The target is a cupin domain-containing protein from Halobacterium, possibly a single domain of it: MTASETASHVVRRASDVEYETVDAADGMRKGVLLDDSDGAPNFAMRRFVLESGASVPEHTNEVEHEQYVLAGEYTVGIEGETYEVSAGDSLLVPAGAVHWYENDGDEEGAFICVVPNGDDSIELVE

The starting binder is an antibody Fv: VH: QVQLVESGGGVVQPGRSLRLSCAASGFIFRHYRMHWVRQAPGKGLEWVALIQMHGHRQYYSDSVKGRFTISRDNSKNTLYLQLKSLRPDDTAVYYCVGRGFRLGGELEEHWGQGTLVTVSS VL: DIQMTQSPSSLSASIGDRVTITCRASRHIIDRLNWYQHKPGRAPKLLIYEASILQAGVPSRFSGSGSGTDFTFTISSLQPEDFATYYCQQTYGKIHAFGGGTKVDIK

Predicted complex (target, then binder):
């Protein structure tokens, strides 16, 4: 047997996901589904919730964000364009792209977000 | 320094209209959701209205829906409240309120000092 | 429409007393609740947000707790400058209603 071992597979149950409030956002919660602590070396998969009335100011990230809308209907701004999105839609937010979110519906919105492992910190735009 | 300065209050007769303004400085206005909050004499605080950061959606309390219009001009860092069909029970100090984030991501809330609206015959 | 029931409506207390104020929401609001202090002639001041997070510069004698529908605000040792009216505000969703307020008077 070599000194190293391959990472094990993981199945995470929905009920085991812990959510926390997202800083620099009003009404957004984040659940980390899978990341490098689970042995996923390249990407992190997160589920975000946009509460009814939620708003996230204009910001950028150093890494690209790939998103899949799970639920709700809400507004996304990307590089000066505005989109109404709903369940089943997919988005690419390139690294450095200015974007924002608003959920003006009465129901929660939700999306999967996949990012490269590394620094995905939020930078608010002047 | 951060400032929110309300203006446009005064004495008006029932059924008339008034427009309040709130000039903002010292923060990035477009990162803030803006609210109006009022307090009638001898009464508690009442939330009146909210406008989203980009101005395309507005929310109102039932007591003012259909009569008041909140709006904002992000190029002028100014919040507005158009008060129509005024009633004596609209008499209050009206506060401009901003809740948002500084560039470092810190939550902040700013209040103006208020402007008095008196509705009486 | 989320109704906020705040109690008591007023209380009298002595310097050094522990003061407790409660708010109940008519629906589950997670932790989307703020506490304010309001003194005559001044703008209201945010003390606590998200039910329990103390705003920067607010003395540690102020605290908040609760989640869901039942929330508590506490002053652990009342000081002379704490005479004011206190309000909760729910911030869940689109409508951000205040509670009815609690006037705290010195005995």
């Amino acid at each position: 047997m070599t000194a190293s071992e391959t990472a094990s597979h993981v199945v995470r149950r929905a009920s085991d996901v812990e959510y926390e409030t997202v800083d620099a956002a009003d009404g957004m919660r984040k659940g980390v589904l899978l990341d490098d602590s689970d042995g996923a070396p390249n990407f992190a998969m997160r589920r975000f919730v946009l509460e009814s009335g939620a708003s996230v100011p204009e910001h950028t990230n150093e890494v690209e964000h790939e998103q899949y809308v799970l639920a709700g209907e809400y507004t996304v701004g990307i590089e000066g364009e505005t989109y109404e999105v709903s369940a089943g839609d997919s988005l690419l937010v390139p690294a450095g792209a200015v974007h924002w979110y608003e959920n003006d519906g009465d129901e929660e919105g939700a999306f999967i977000c996949v990012v490269p492992n590394g620094d995905d910190s939020i930078e608010l735009v002047e | 320094q951060v400032q929110l300065v309300e203006s446009g209050g005064g004495v008006v007769q029932p059924g008339r209209s008034l427009r309040l303004s709130c000039a903002a400085s010292g923060f990035i206005f477009r990162h803030y959701r803006m609210h109006w909050v009022r307090q009638a004499p001898g009464k508690g605080l009442e939330w009146v209205a909210l406008i989203q950061m980009h101005g395309h959606r507005q929310y109102y309390s039932d007591s003012v829906k259909g009569r008041f219009t909140i709006s904002r001009d992000n190029s002028k860092n100014t919040l507005y409240l158009q008060l129509k069909s005024l009633r004596p029970d609209d008499t209050a100090v009206y506060y401009c309120v901003g809740r948002g984030f500084r560039l470092g991501g810190e939550l902040e809330e700013h209040w103006g000092q208020g402007t008095l609206v008196t509705v009486s015959s | 429409d989320i109704q906020m029931t705040q109690s008591p409506s007023s209380l009298s207390a002595s310097i050094g007393d522990r003061v407790t104020i409660t708010c109940r929401a008519s629906r589950h609001i997670i932790d989307r609740l703020n506490w304010y202090q309001h003194k005559p002639g001044r703008a209201p001041k945010l003390l606590i947000y998200e039910a329990s997070i103390l705003q920067a510069g607010v003395p540690s004698r102020f605290s908040g707790s609760g989640s869901g529908t039942d929330f508590t605000f506490t002053i652990s040792s009342l000081q002379p400058e704490d005479f004011a009216t206190y309000y909760c505000q729910q911030t869940y969703g689109k409508i951000h209603a205040f509670g009815g307020g609690t006037k705290v008077d010195i005995k």

The site spans strands and loops. The strands supply Arg29, Gly53, Ser55, Glu84, Trp100 and Glu102, while the loops supply Asp26, Glu51, Pro57, Glu58, Asp104, Asp106 and the tail from Leu124 to Glu126. Target residues carry no prefix. Binder residues are marked H: (heavy chain) or L: (light chain) and numbered sequentially along each chain, not by an antibody scheme.

All structures and outcomes here are computed, not measured. Each step mutates the current lead, the best design so far, and is compared with it.

Problem: Is H:M53L, in CDR-H2, predicted to make this antibody a weaker binder?

Solution: No, a stronger one, and it becomes the current lead. H:Met53 rests against Ser55 and Pro57, while H:Leu53 keeps only the Pro57 contact in this model. No new contact explains the gain, though a branched, less flexible side chain may sit against the proline ring at a lower entropic cost.

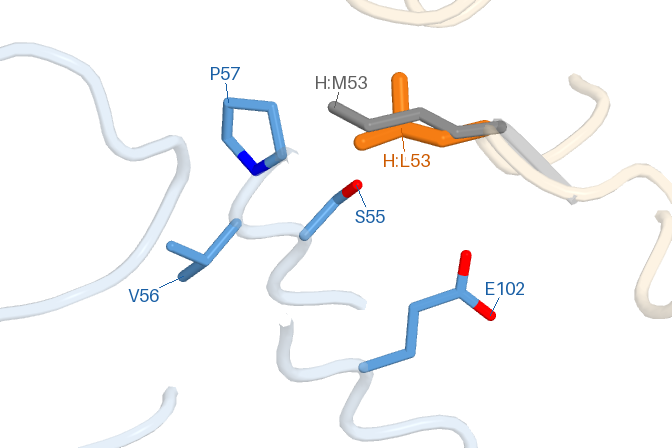
H:M53L near Ser55 and Pro57, with the old side chain gray, the new one orange and target residues blue. Each close-up shows one of several predicted models, with close polar atoms joined by dashes; the text counts only contacts that most of the models share.

Problem: Characterise the predicted effect of H:H54F + L:Y92F, in CDR-H2 and CDR-L3.

Solution: Neutral: modelled binding is about the same, and the current lead stays. H:Phe54 lies against Glu58 and Trp100 as the histidine does, and L:Phe92 keeps the tyrosine's contact with Glu51. Small gains and losses occur elsewhere. The rings may matter more here than their polar atoms, although opposing effects could be cancelling.

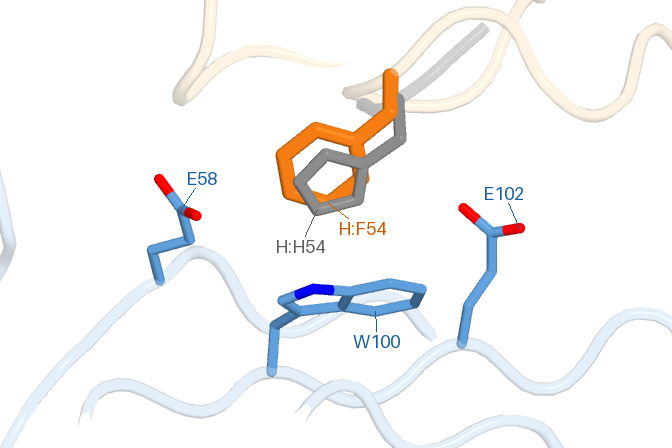
H:H54F beside Glu58 and Trp100.

Problem: Would you expect H:R33F + H:L53K, in CDR-H1 and CDR-H2, to help the binder engage the target?

Solution: No, it is predicted to hinder engagement severely, and the pair is dropped. H:Arg33 forms a salt bridge with Asp26 and a hydrogen bond to the Gly53 backbone, and H:Leu53 touches Pro57. The variant cannot be placed reliably on the target. Phenylalanine can make neither of the arginine's polar interactions, and lysine brings charge to a nonpolar contact, so either could be responsible.

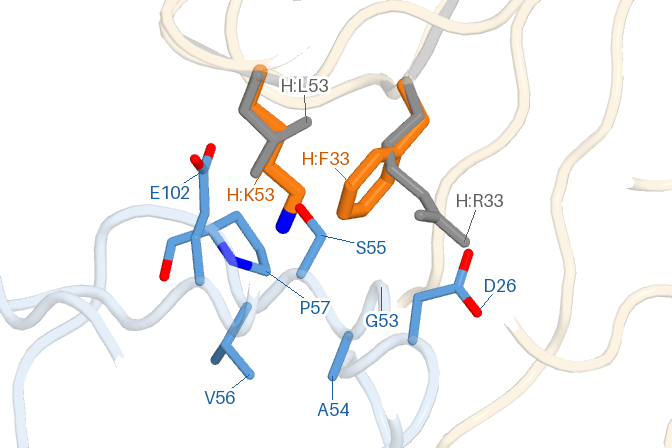
H:R33F + H:L53K laid onto the earlier design's pose, near Asp26, Gly53 and Pro57.

Problem: Does H:Q52R, in CDR-H2, weaken predicted binding?

Solution: Yes, by a large margin, so glutamine stays. H:Gln52 hydrogen-bonds to Asp104 and the Gly53 backbone while leaning on Glu102. With arginine, no dependable binding arrangement emerges. A positive charge looks attractive beside two acids, but the longer side chain probably does not fit where the amide does.

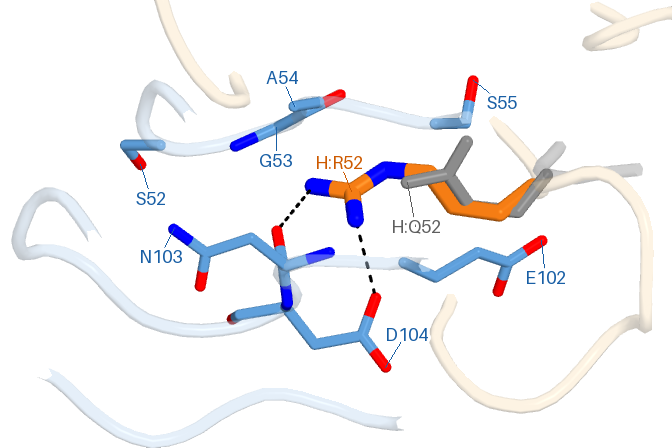
H:Q52R among Gly53, Glu102 and Asp104.

Problem: How would you characterise the predicted effect of H:H56R, also in CDR-H2?

Solution: Favourable: computed binding improves, and this becomes the current lead. H:His56 touches Trp100 and hydrogen-bonds to Glu102. H:Arg56 gives up the tryptophan contact but forms salt bridges with both Glu84 and Glu102. Its reach and positive charge appear to suit this pair of strand glutamates.

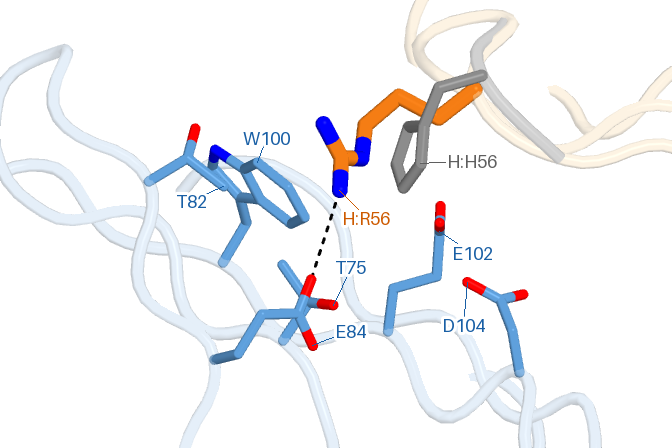
H:H56R near Glu84, Trp100 and Glu102.

Problem: Would you expect H:Y59K, in CDR-H2, to help engagement?

Solution: No, the prediction is far worse, and the mutation is discarded. H:Tyr59 hydrogen-bonds to Asp104, whereas H:Lys59 only grazes it. H:Arg57 gains a salt bridge with Glu84, but H:Arg33 loses its packing against Asp26 and L:Tyr92 its packing against Glu51. A flexible lysine seems a poor substitute for the ring, even with an acid nearby.

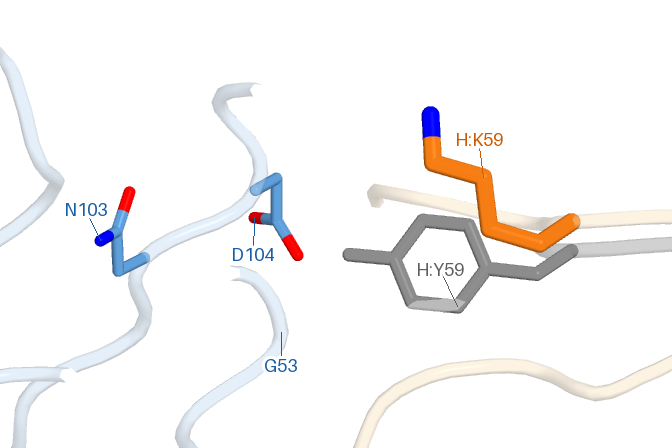
H:Y59K beside Asp104.

Problem: Is the antibody predicted to be a weaker binder with L:Y92L, in CDR-L3?

Solution: Yes, weaker, so tyrosine is kept. Both side chains lie against Glu51, and the mixed gains and losses elsewhere give no clear explanation. Since phenylalanine is tolerated here as part of a pair, a flat aromatic face may suit this position better than a branched aliphatic group.

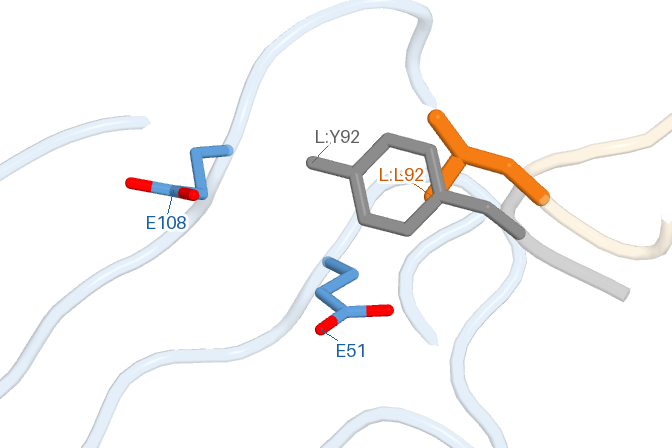
L:Y92L beside Glu51.

Problem: Characterise what H:Y59I does to predicted binding.

Solution: Unfavourable: modelled binding suffers, though less than with lysine, and the current lead stays. The hydrogen bond from H:Tyr59 to Asp104 disappears, and H:Ile59 makes no lasting contact with the target. L:Lys94 also shifts its packing from Asp104 to Asp106. Isoleucine is probably too short to reach this loop.

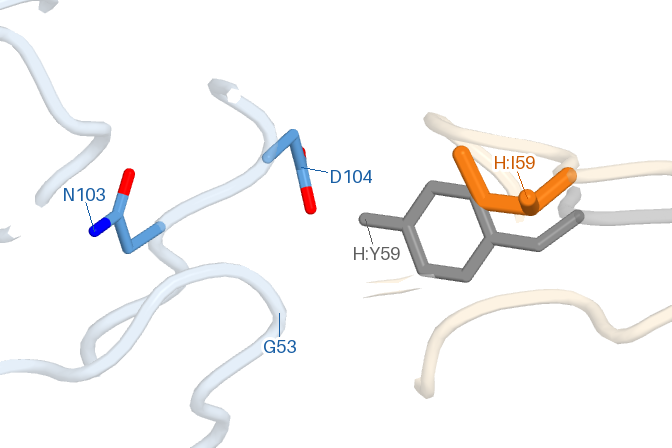
H:Y59I near Asp104.

Problem: Should H:R33K + L:I30R, in CDR-H1 and CDR-L1, help the binder engage the target?

Solution: Yes, the pair is predicted to help, and it enters the current lead. H:Lys33 keeps the Asp26 salt bridge and the Gly53 backbone hydrogen bond, though not the arginine's packing on Asp26 and Ser55. L:Arg30 touches Arg29 as the isoleucine does and adds a salt bridge with Glu51, at the price of bringing two positive charges together.

Nearby, L:Arg32 leaves Thr21 and the like-charged Arg29, and gains a salt bridge with Asp26. This richer charge network may explain the improvement, but neither mutation can be credited alone.

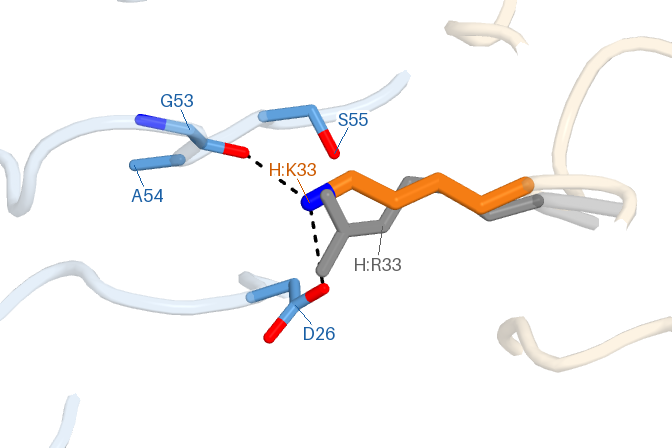
H:R33K near Asp26, Gly53 and Ser55.

Problem: Does H:K33S + H:F101T, in CDR-H1 and CDR-H3, make for a weaker predicted binder?

Solution: Yes, much weaker, and neither mutation is kept. H:Lys33 bonds to Asp26 and Gly53, and H:Phe101 covers Ala24, Ala25 and Asp26. With two small polar residues in their place, the model finds no convincing way to bind. The pair removes both a charge and a broad packing surface from the same target loop, and their shares of the loss cannot be separated.

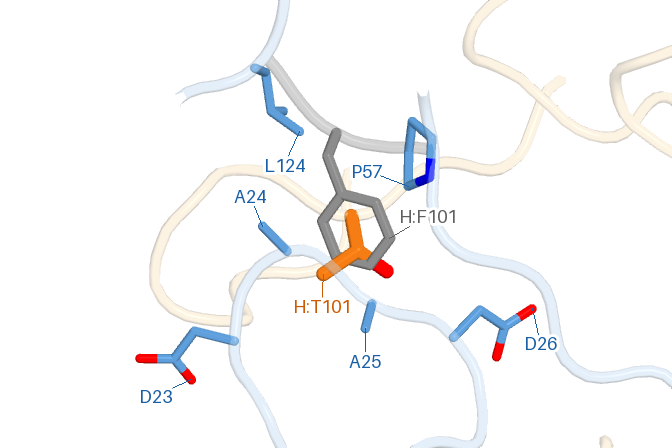
H:F101T laid onto the earlier design's pose, near Ala24, Ala25 and Asp26.

Problem: Characterise the predicted effect of H:Y59F + L:E50D, in CDR-H2 and CDR-L2.

Solution: Neutral: computed binding hardly changes, so the current lead remains. H:Tyr59 now packs against Asp104 as well as hydrogen-bonding to it. H:Phe59 keeps only the packing, while H:Arg57 gains a salt bridge to that aspartate. L:Glu50 merely brushes Thr21, and L:Asp50 has no stable contact. Set beside lysine and isoleucine, this suggests that the ring at H:59 matters more than the hydroxyl, though the new salt bridge may be compensating.

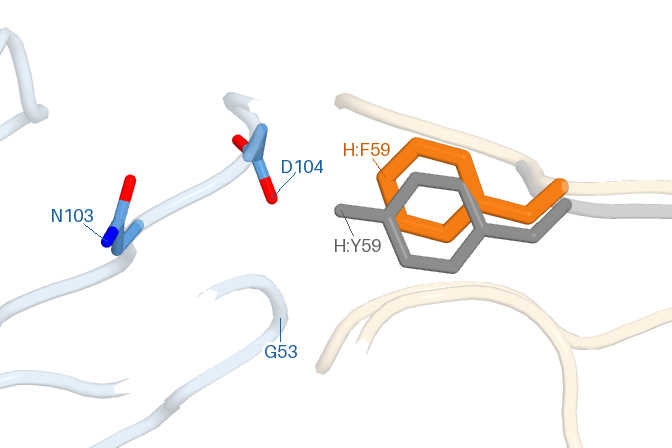
H:Y59F beside Asp104.

Problem: Would you expect H:Q52G + H:H54T, both in CDR-H2, to help engagement?

Solution: No, predicted engagement falls sharply, and the pair is set aside. H:Gly52 loses the glutamine's hydrogen bonds to Gly53 and Asp104 and scarcely reaches Glu102. H:Thr54 keeps the Trp100 contact but loses Glu58, and H:Tyr59 no longer hydrogen-bonds to Asp104. The frayed polar network is a plausible cause, but the threonine may contribute too.

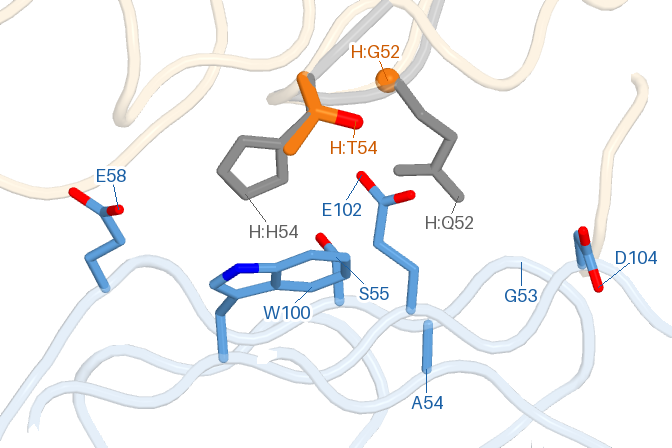
H:Q52G + H:H54T near Gly53, Glu58, Trp100, Glu102 and Asp104.

Problem: Is L:R32Y, in CDR-L1, predicted to weaken binding?

Solution: Yes, binding is weaker in the model, and arginine stays. L:Arg32 forms salt bridges with both Asp26 and Glu51. L:Tyr32 lies against Gly27 and Glu51 but has no charge to offer, and L:Tyr92 loses its Glu51 contact. Packing apparently cannot replace the two ion pairs.

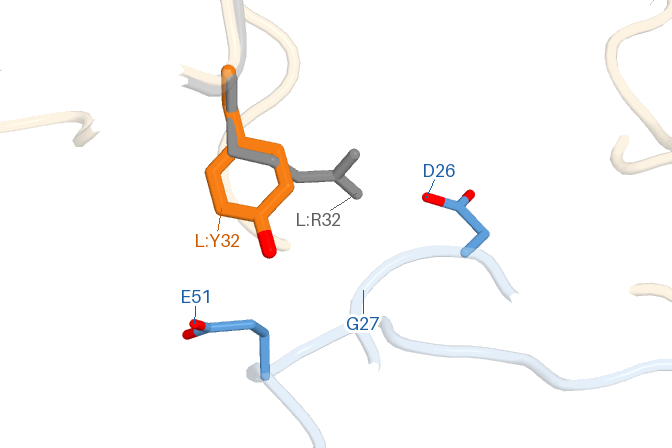
L:R32Y near Asp26, Gly27 and Glu51.

Problem: How would you characterise the predicted effect of L:R32K?

Solution: Unfavourable: modelled binding declines, and the current lead is unchanged. L:Lys32 keeps the salt bridge with Glu51 but loses the one with Asp26, and L:Tyr92 again leaves Glu51. Charge alone seems insufficient, perhaps because arginine's broad guanidinium group can span two acids that lysine's single amine does not.

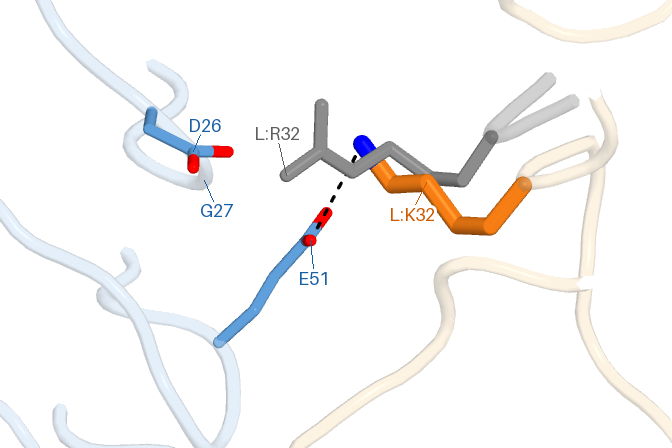
L:R32K near Asp26 and Glu51.

The best design overall carries H:R33K + H:M53L + H:H56R + L:I30R: VH: QVQLVESGGGVVQPGRSLRLSCAASGFIFRHYKMHWVRQAPGKGLEWVALIQLHGRRQYYSDSVKGRFTISRDNSKNTLYLQLKSLRPDDTAVYYCVGRGFRLGGELEEHWGQGTLVTVSS VL: DIQMTQSPSSLSASIGDRVTITCRASRHIRDRLNWYQHKPGRAPKLLIYEASILQAGVPSRFSGSGSGTDFTFTISSLQPEDFATYYCQQTYGKIHAFGGGTKVDIK

It is predicted to bind far better than the starting antibody, and its interface is modelled with confidence. In this model H:Leu53 touches Ser55 as well as Pro57. The H:Arg56 salt bridges are not among its contacts, so that explanation remains tentative.

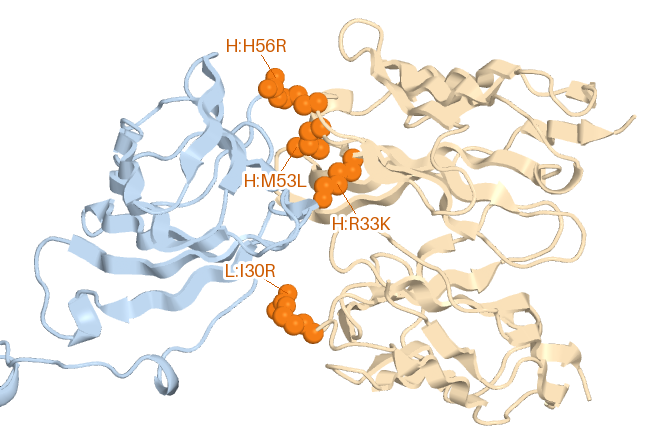
The final complex, with the target pale blue, the binder pale orange and the side chains that differ from the start as orange spheres.

For this acidic site, the predictions favour positive charges with the right reach. Asp26 and Glu51 are served by lysine or arginine at H:33 and by arginine at L:32, with arginine at L:30 as part of an improving pair. Arginine is also preferred to histidine at H:56. H:Arg30 with Glu58, H:His31 with Pro57 and Val125, H:Leu103 with Leu124 and L:Lys94 with Asp106 are present in both the starting and final designs, though none is tested by mutation.

Between the charges, the predictions favour glutamine at H:52 for Gly53 and Asp104, leucine at H:53 for Pro57, and aromatic rings at H:59 and L:92, with the rings at H:54 and H:101 best retained. They disfavour arginine at H:52, lysine or isoleucine at H:59, leucine at L:92, and tyrosine or lysine at L:32. Both pairs that remove the charge at H:33 also fare poorly. A nearby acid is not reason enough to add a positive residue, since its shape must suit the position as well.